The target is a tetratricopeptide repeat protein from Streptomyces, possibly a single domain of it. Its site is a helical surface with a cluster of aromatic side chains, bordered by aliphatic, polar and acidic ones.

Target sequence: MAGDEAGAATAQTEVLADKLRVLGPDHPDTLLGRNNLAHWRGEAGDAAGAATAFAELLADQLRVLGPDHPDTLVTRYYLTYWRGQADGASGGVR

Starting binder, a 77-residue minibinder: SDALTPAAKAAQEALKKRLKKAIKQSKKDMKNDPAKSQNPDYRARYKSLQELKKKIGEAKGLKEFHSLLFQLVQVPQ

The binder meets the site mainly through helices 1 and 4, and every swap is in the binder. All structures and binding outcomes here are computed predictions, and none has been measured.

## Step 1: Positions 66 and 73

Q: What follows from His66 to Leu and Val73 to Leu, both in helix 4?

A: Predicted binding is essentially unchanged, so the start remains the working design. Leu66 loses histidine's hydrogen bond to target Glu43 but still lies against Tyr78 and Tyr81, perhaps enough to compensate. Leu73 keeps target Val74 and trades Leu32 for Asp71.

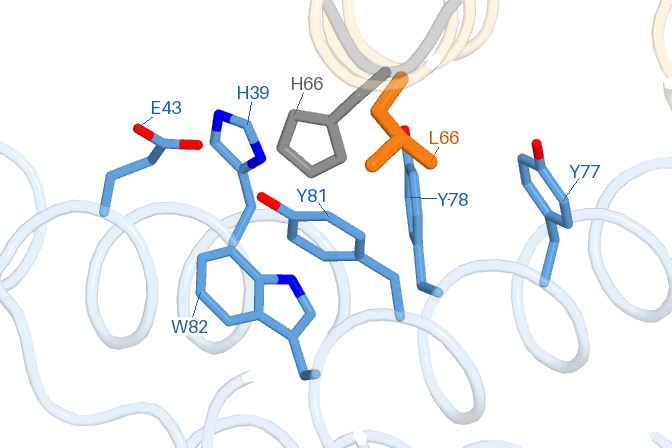
His66 to Leu near target Glu43, Tyr78 and Tyr81, with the old side chain gray, the new orange and target residues blue. Here and below, any dashes link polar atoms that lie close in one sampled model; the description keeps to bonds found in a majority of the models.

## Step 2: Positions 70 and 74

Q: How do Phe70 to Lys and Gln74 to Ile fare in helix 4?

A: Predicted affinity falls, and both are dropped. Phe70 rested on target Asn36, His39 and Trp40; in a shifted pose, lysine pairs with Glu5 instead. Ile74 touches target Trp40, but its side chain cannot replace glutamine's hydrogen bond to Asn36.

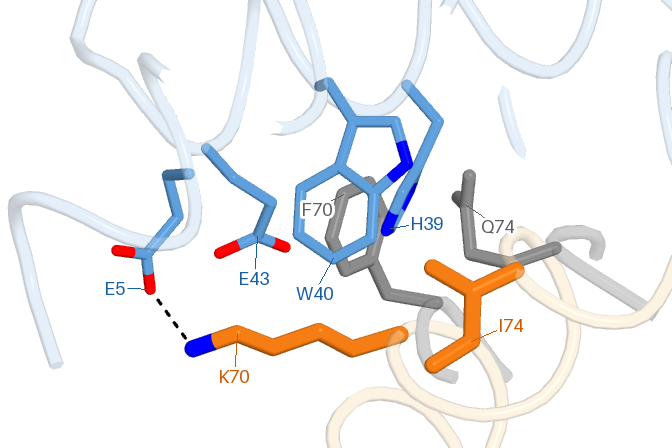
Phe70 to Lys and Gln74 to Ile near target Glu5 and Trp40, with the old binder laid onto the new pose.

## Step 3: Positions 65 and 70

Q: What about Phe65 to Tyr with Phe70 to Asn?

A: The pair scores below the working design and is discarded. No reliable pose emerges. Tyrosine adds a hydroxyl to the ring that met target Tyr77, while asparagine offers less nonpolar surface to His39 and Trp40; either might cost.

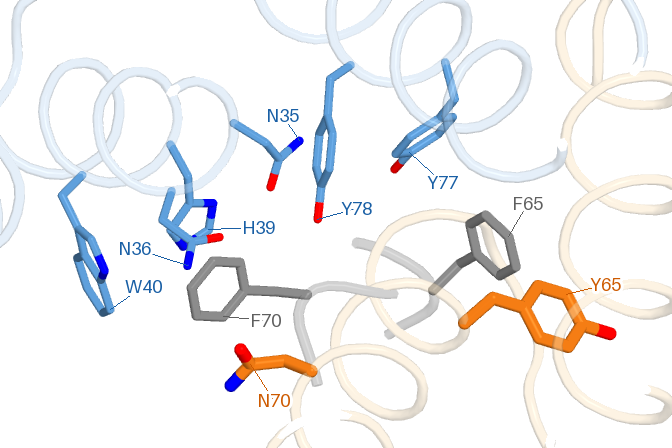
Phe65 to Tyr and Phe70 to Asn, overlaid on the earlier pose near target Trp40 and Tyr77.

## Step 4: Positions 69 and 70

Q: What do Leu69 to Arg and Phe70 to Trp do in helix 4?

A: Predicted binding is sharply reduced, so neither stays. The pose is uncertain, but Leu69 sat among target Val74, Tyr77 and Tyr78, probably poor surroundings for a charge. Tryptophan also adds bulk where Phe70 met target Trp40.

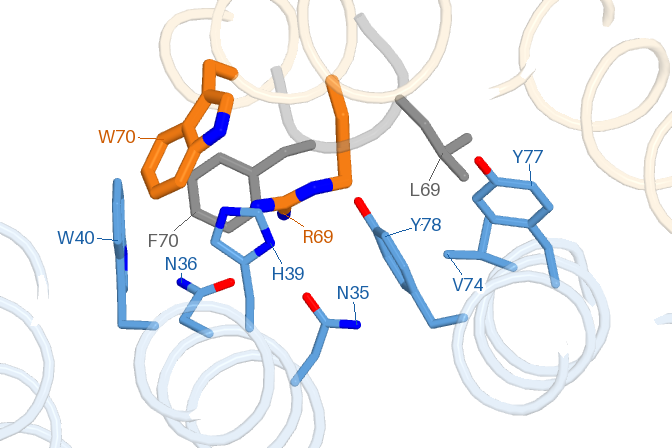
Leu69 to Arg and Phe70 to Trp, overlaid on the earlier pose near target Trp40, Val74 and Tyr78.

## Step 5: Positions 66 and 69

Q: How does His66 to Tyr combine with Leu69 to Tyr?

A: The variant badly underperforms in silico and is set aside. Both original residues lay against target Tyr77 and Tyr78. Larger rings may crowd that surface, though no dependable pose confirms this.

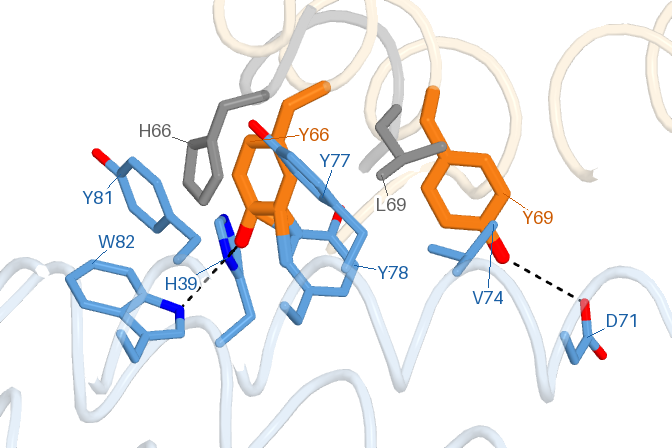
His66 to Tyr and Leu69 to Tyr near target Tyr77, Tyr78 and Tyr81.

## Step 6: Positions 65 and 74

Q: What comes of Phe65 to Tyr with Gln74 to His?

A: Predicted affinity drops, and the working design stands. His74 preserves the hydrogen bond to target Asn36 and adds contact with Leu32. Tyr65, however, only grazes target Tyr77, making it the likelier culprit.

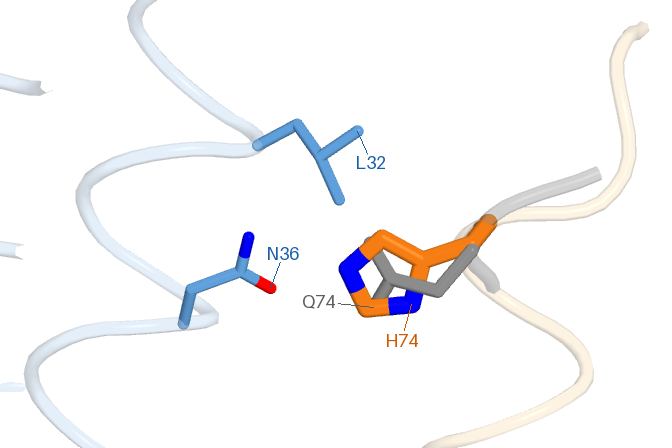
Gln74 to His beside target Leu32 and Asn36.

## Step 7: Positions 62 and 70

Q: How do Leu62 to Pro and Phe70 to Leu compare?

A: They score far below the working design and are dropped. The binder cannot be placed with confidence. Leu62 made a backbone hydrogen bond with target Tyr77, and proline may distort helix 4 there. The effect of removing the ring beside target Trp40 cannot be separated.

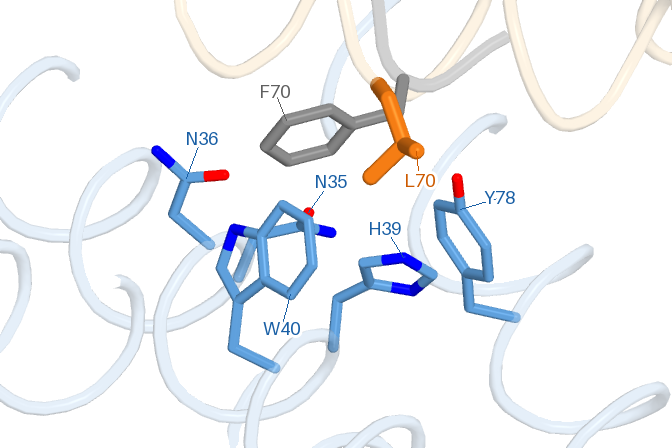
Phe70 to Leu near target Asn36, His39 and Trp40.

## Step 8: Positions 69 and 70

Q: What happens with Leu69 to Val and Phe70 to Pro?

A: Predicted binding is greatly reduced, and neither is kept. No pose is trustworthy. Valine has less reach toward target Val74 and Tyr78, and proline, lacking a backbone NH, may disrupt the helix.

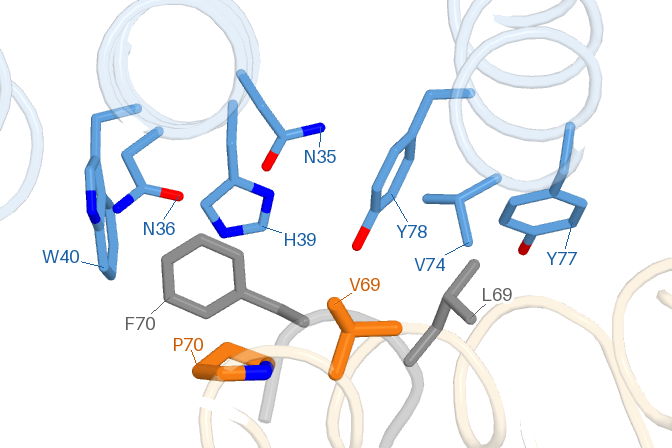
Leu69 to Val and Phe70 to Pro, overlaid on the earlier pose near target Trp40, Val74 and Tyr78.

## Step 9: Positions 66 and 69

Q: And His66 to Phe with Leu69 to Lys?

A: Predicted affinity falls steeply, so the start is retained. The pose is unresolved. Phenylalanine cannot hydrogen-bond to target Glu43, but Leu66 lost that bond harmlessly, so lysine's charge beside target Val74 is the stronger suspect.

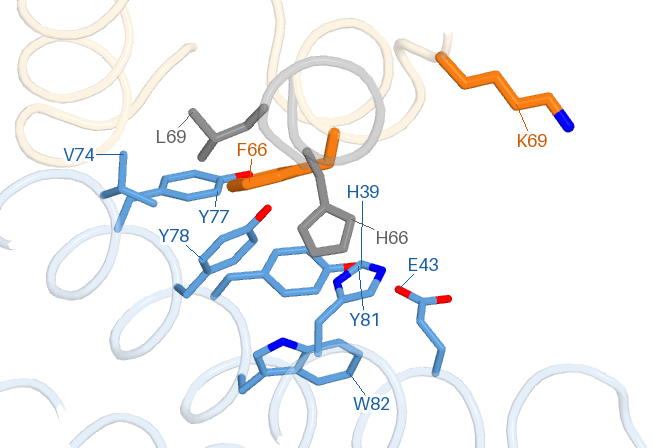
His66 to Phe and Leu69 to Lys, overlaid on the earlier pose near target Glu43, Val74 and Tyr78.

## Step 10: Positions 36 and 39

Q: What do Lys36 to Leu in helix 2 and Asn39 to Ser in a loop do?

A: The variant scores far above the start and becomes the working design. Neither position steadily touches the target, before or after. Binder His66 gains a hydrogen bond to target Tyr77 and leaves Trp82, while binder Leu62 loses its backbone bond. These contacts do not explain the gain; an effect on the binder's fold is possible.

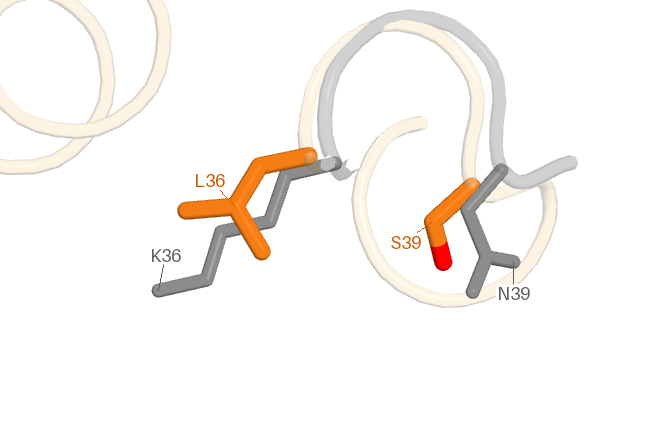
Lys36 to Leu and Asn39 to Ser, with no target residue close enough to draw.

## Step 11: Positions 8, 70 and 77

Q: What follows from Ala8 to Lys in helix 1, Phe70 to Ile, and Gln77 to Asn at the tail?

A: Predicted binding is improved, and all three carry forward. The pose shifts: Ile70 merely brushes target Asn36, and Asn77 loses glutamine's hydrogen bond to target His69. Lys8 stays on target Tyr77, while binder Leu4 newly meets Tyr77, Thr80 and Tyr81. That added packing may outweigh the losses, though no single swap can be credited.

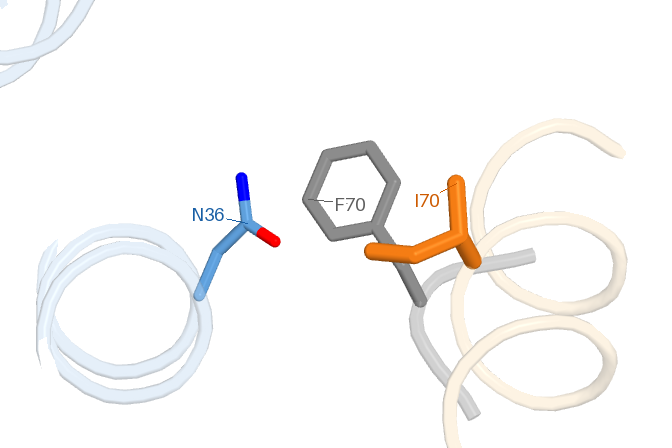
Phe70 to Ile near target Asn36, with the old binder laid onto the new pose.

## Step 12: Positions 18 and 73

Q: How do Arg18 to Gln in helix 1 and Val73 to Lys in helix 4 fare?

A: They outperform the working design in silico and are adopted. Gln18 gives up arginine's salt bridge to target Asp71, and Lys73 takes it over while keeping contact with Leu32. Lysine's long nonpolar stem and charged tip plausibly suit both neighbors.

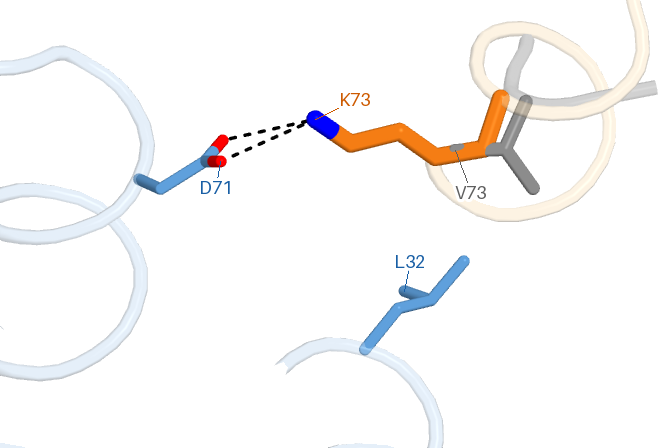
Val73 to Lys beside target Leu32 and Asp71.

## Step 13: Positions 7 and 18

Q: What about Ala7 to Leu and Gln18 to Ser, both in helix 1?

A: Predicted affinity holds about level, and neither is adopted. Leu7 extends alanine's contact with target Tyr77 to Arg76 and Thr80, while Ser18 loses a faint touch on Pro70. Extra contact here brings no evident net benefit.

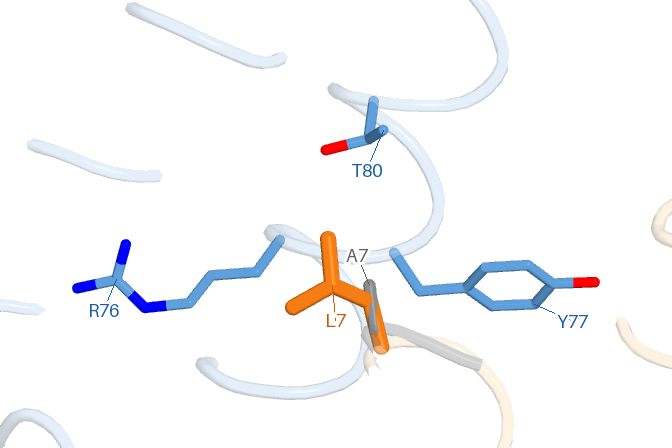
Ala7 to Leu beside target Arg76, Tyr77 and Thr80.

## Step 14: Positions 62, 65 and 69

Q: What do Leu62 to Tyr, Phe65 to Tyr and Leu69 to Trp do to helix 4?

A: The trio underperforms in silico and is dropped. Leu62 by now nestles among target His39, Tyr77, Tyr78, Tyr81 and Trp82; tyrosine adds hydrogen bonds to His39 and Trp82. Trp69 packs more extensively than leucine, reaching target Leu32. But Tyr65 loses target Val74, and binder His66 loses its hydrogen bonds to Asn36 and Tyr78, suggesting that bulk disturbs the fit.

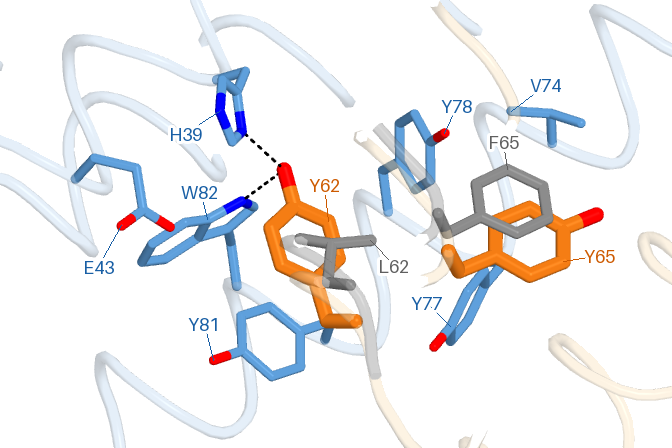
Leu62 to Tyr and Phe65 to Tyr near target His39, Val74, Tyr78 and Trp82.

## Step 15: Positions 10, 62 and 65

Q: What comes of Ala10 to Phe in helix 1, with Leu62 to Glu and Phe65 to Leu?

A: Predicted binding is much reduced, with no credible pose, and none stays. Ala10 only skimmed target Leu73. More likely causes are a charge entering the aromatic cluster and the loss of Phe65's ring from target Val74, Tyr77 and Tyr78.

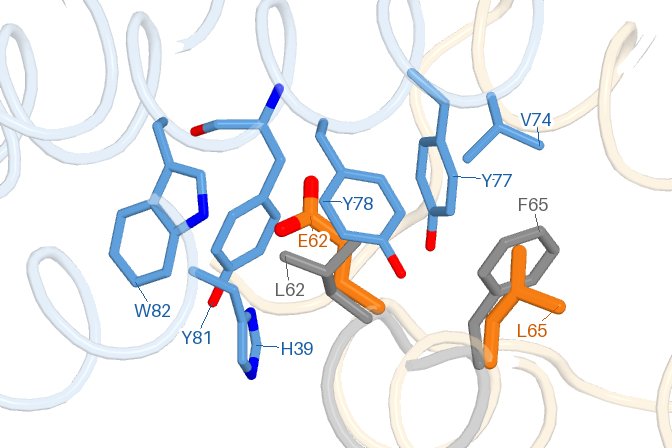
Leu62 to Glu and Phe65 to Leu, overlaid on the earlier pose near target Tyr77, Tyr78 and Trp82.

## Step 16: Positions 63 and 69

Q: How do Lys63 to Ile and Leu69 to Ser fare in helix 4?

A: They score far below the working design and are discarded. The pose is uncertain. Lys63 had only slight contact with target Glu43, as did Leu69 with Asn35, Val74 and Tyr78, so contacts hardly explain the drop.

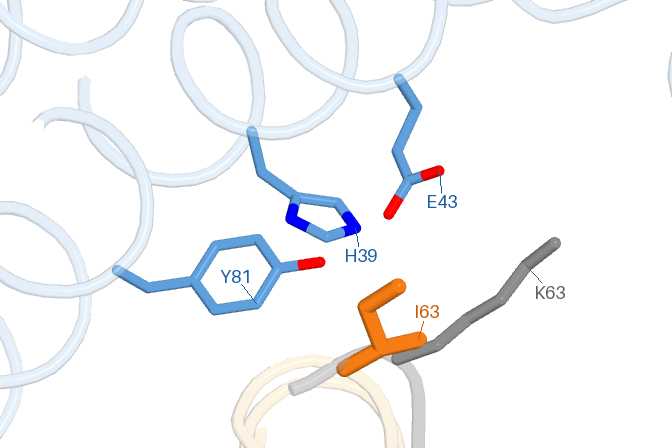
Lys63 to Ile, overlaid on the earlier pose near target His39, Glu43 and Tyr81.

## Step 17: Positions 4, 15 and 62

Q: What happens with Leu4 to Val and Leu15 to Ile in helix 1, plus Leu62 to Phe?

A: Predicted affinity falls, and the working design stands. Ile15 and Phe62 keep their predecessors' partners, but the shorter Val4 misses target Tyr81. Binder His66 also loses target Asn36, and binder Lys73 its salt bridge, perhaps through subtle repacking.

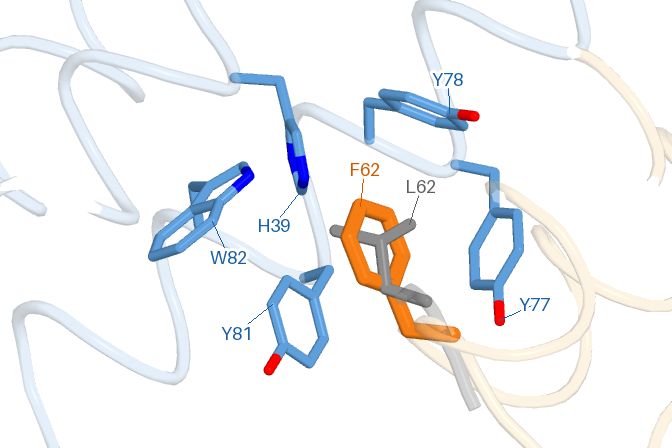
Leu62 to Phe among target His39, Tyr77, Tyr78, Tyr81 and Trp82.

## Step 18: Positions 7 and 8

Q: What about Ala7 to Glu with Lys8 to Glu?

A: Predicted binding is heavily reduced, and both are dropped. Each position packed against target Tyr77; in a different pose, neither makes steady contact. Adjacent negative charges probably suit that ring, and this acidic target, poorly.

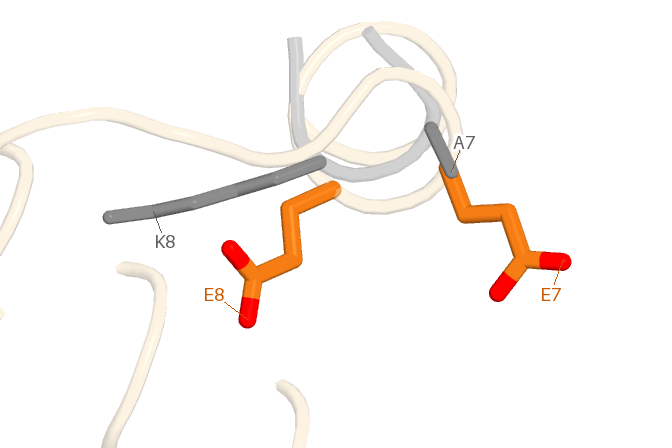
Ala7 to Glu and Lys8 to Glu, with the old binder laid onto the new pose and no target residue close enough to draw.

## Step 19: Positions 4, 8 and 62

Q: What follows from Leu4 to Val, Lys8 to Glu and Leu62 to Glu?

A: The variant underperforms by a wide margin in silico and is not kept. The binder docks differently: Glu8 moves from target Tyr77 to Tyr81, while Val4 and Glu62 lose steady contact. The aromatic cluster presumably favors the leucines it lost.

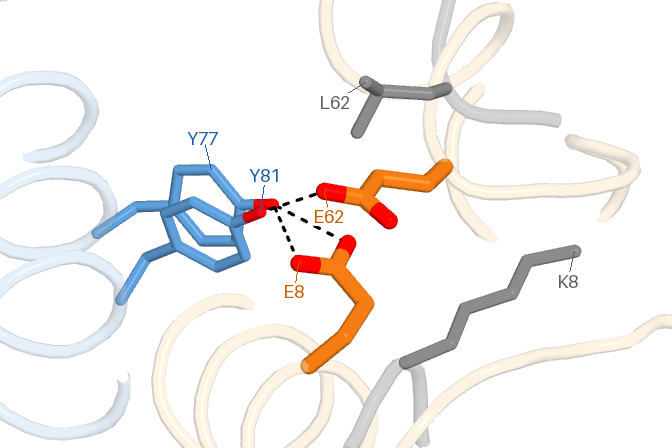
Lys8 to Glu and Leu62 to Glu near target Tyr77 and Tyr81, with the old binder laid onto the new pose.

## What the target wants

The best design comes from step 12 and includes the swaps of steps 10 and 11. It scores far above the start, with a confidently predicted interface.

Final sequence: SDALTPAKKAAQEALKKQLKKAIKQSKKDMKNDPALSQSPDYRARYKSLQELKKKIGEAKGLKEFHSLLIQLKQVPN

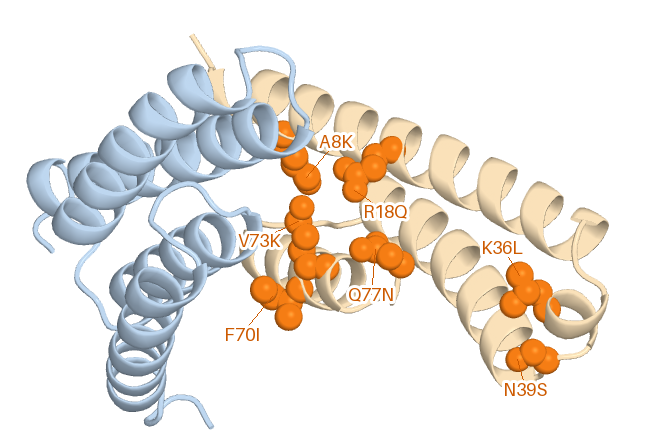
The final complex, with the target pale blue, the binder pale orange and changed side chains as orange spheres.

The predictions favor nonpolar packing on the target's aromatic cluster: binder Leu62 within it, Phe65 against Val74, Tyr77 and Tyr78, and Leu4 on Tyr77, Thr80 and Tyr81. Binder Ala7, Lys8, Ala11, Ala14 and Leu15 line the stretch from target Tyr77 to Pro70. Polar partners complete the interface, with binder His66 hydrogen-bonding to target Asn36 and Tyr78, and binder Lys73 pairing with Asp71. Away from the site, Leu36 and Ser39 are favored as a pair.

The predictions disfavor glutamate facing the cluster, proline in helix 4, tyrosine at binder position 65, and replacing binder Leu62 or Leu69. Because swaps always came in groups, these single-position preferences remain inferences.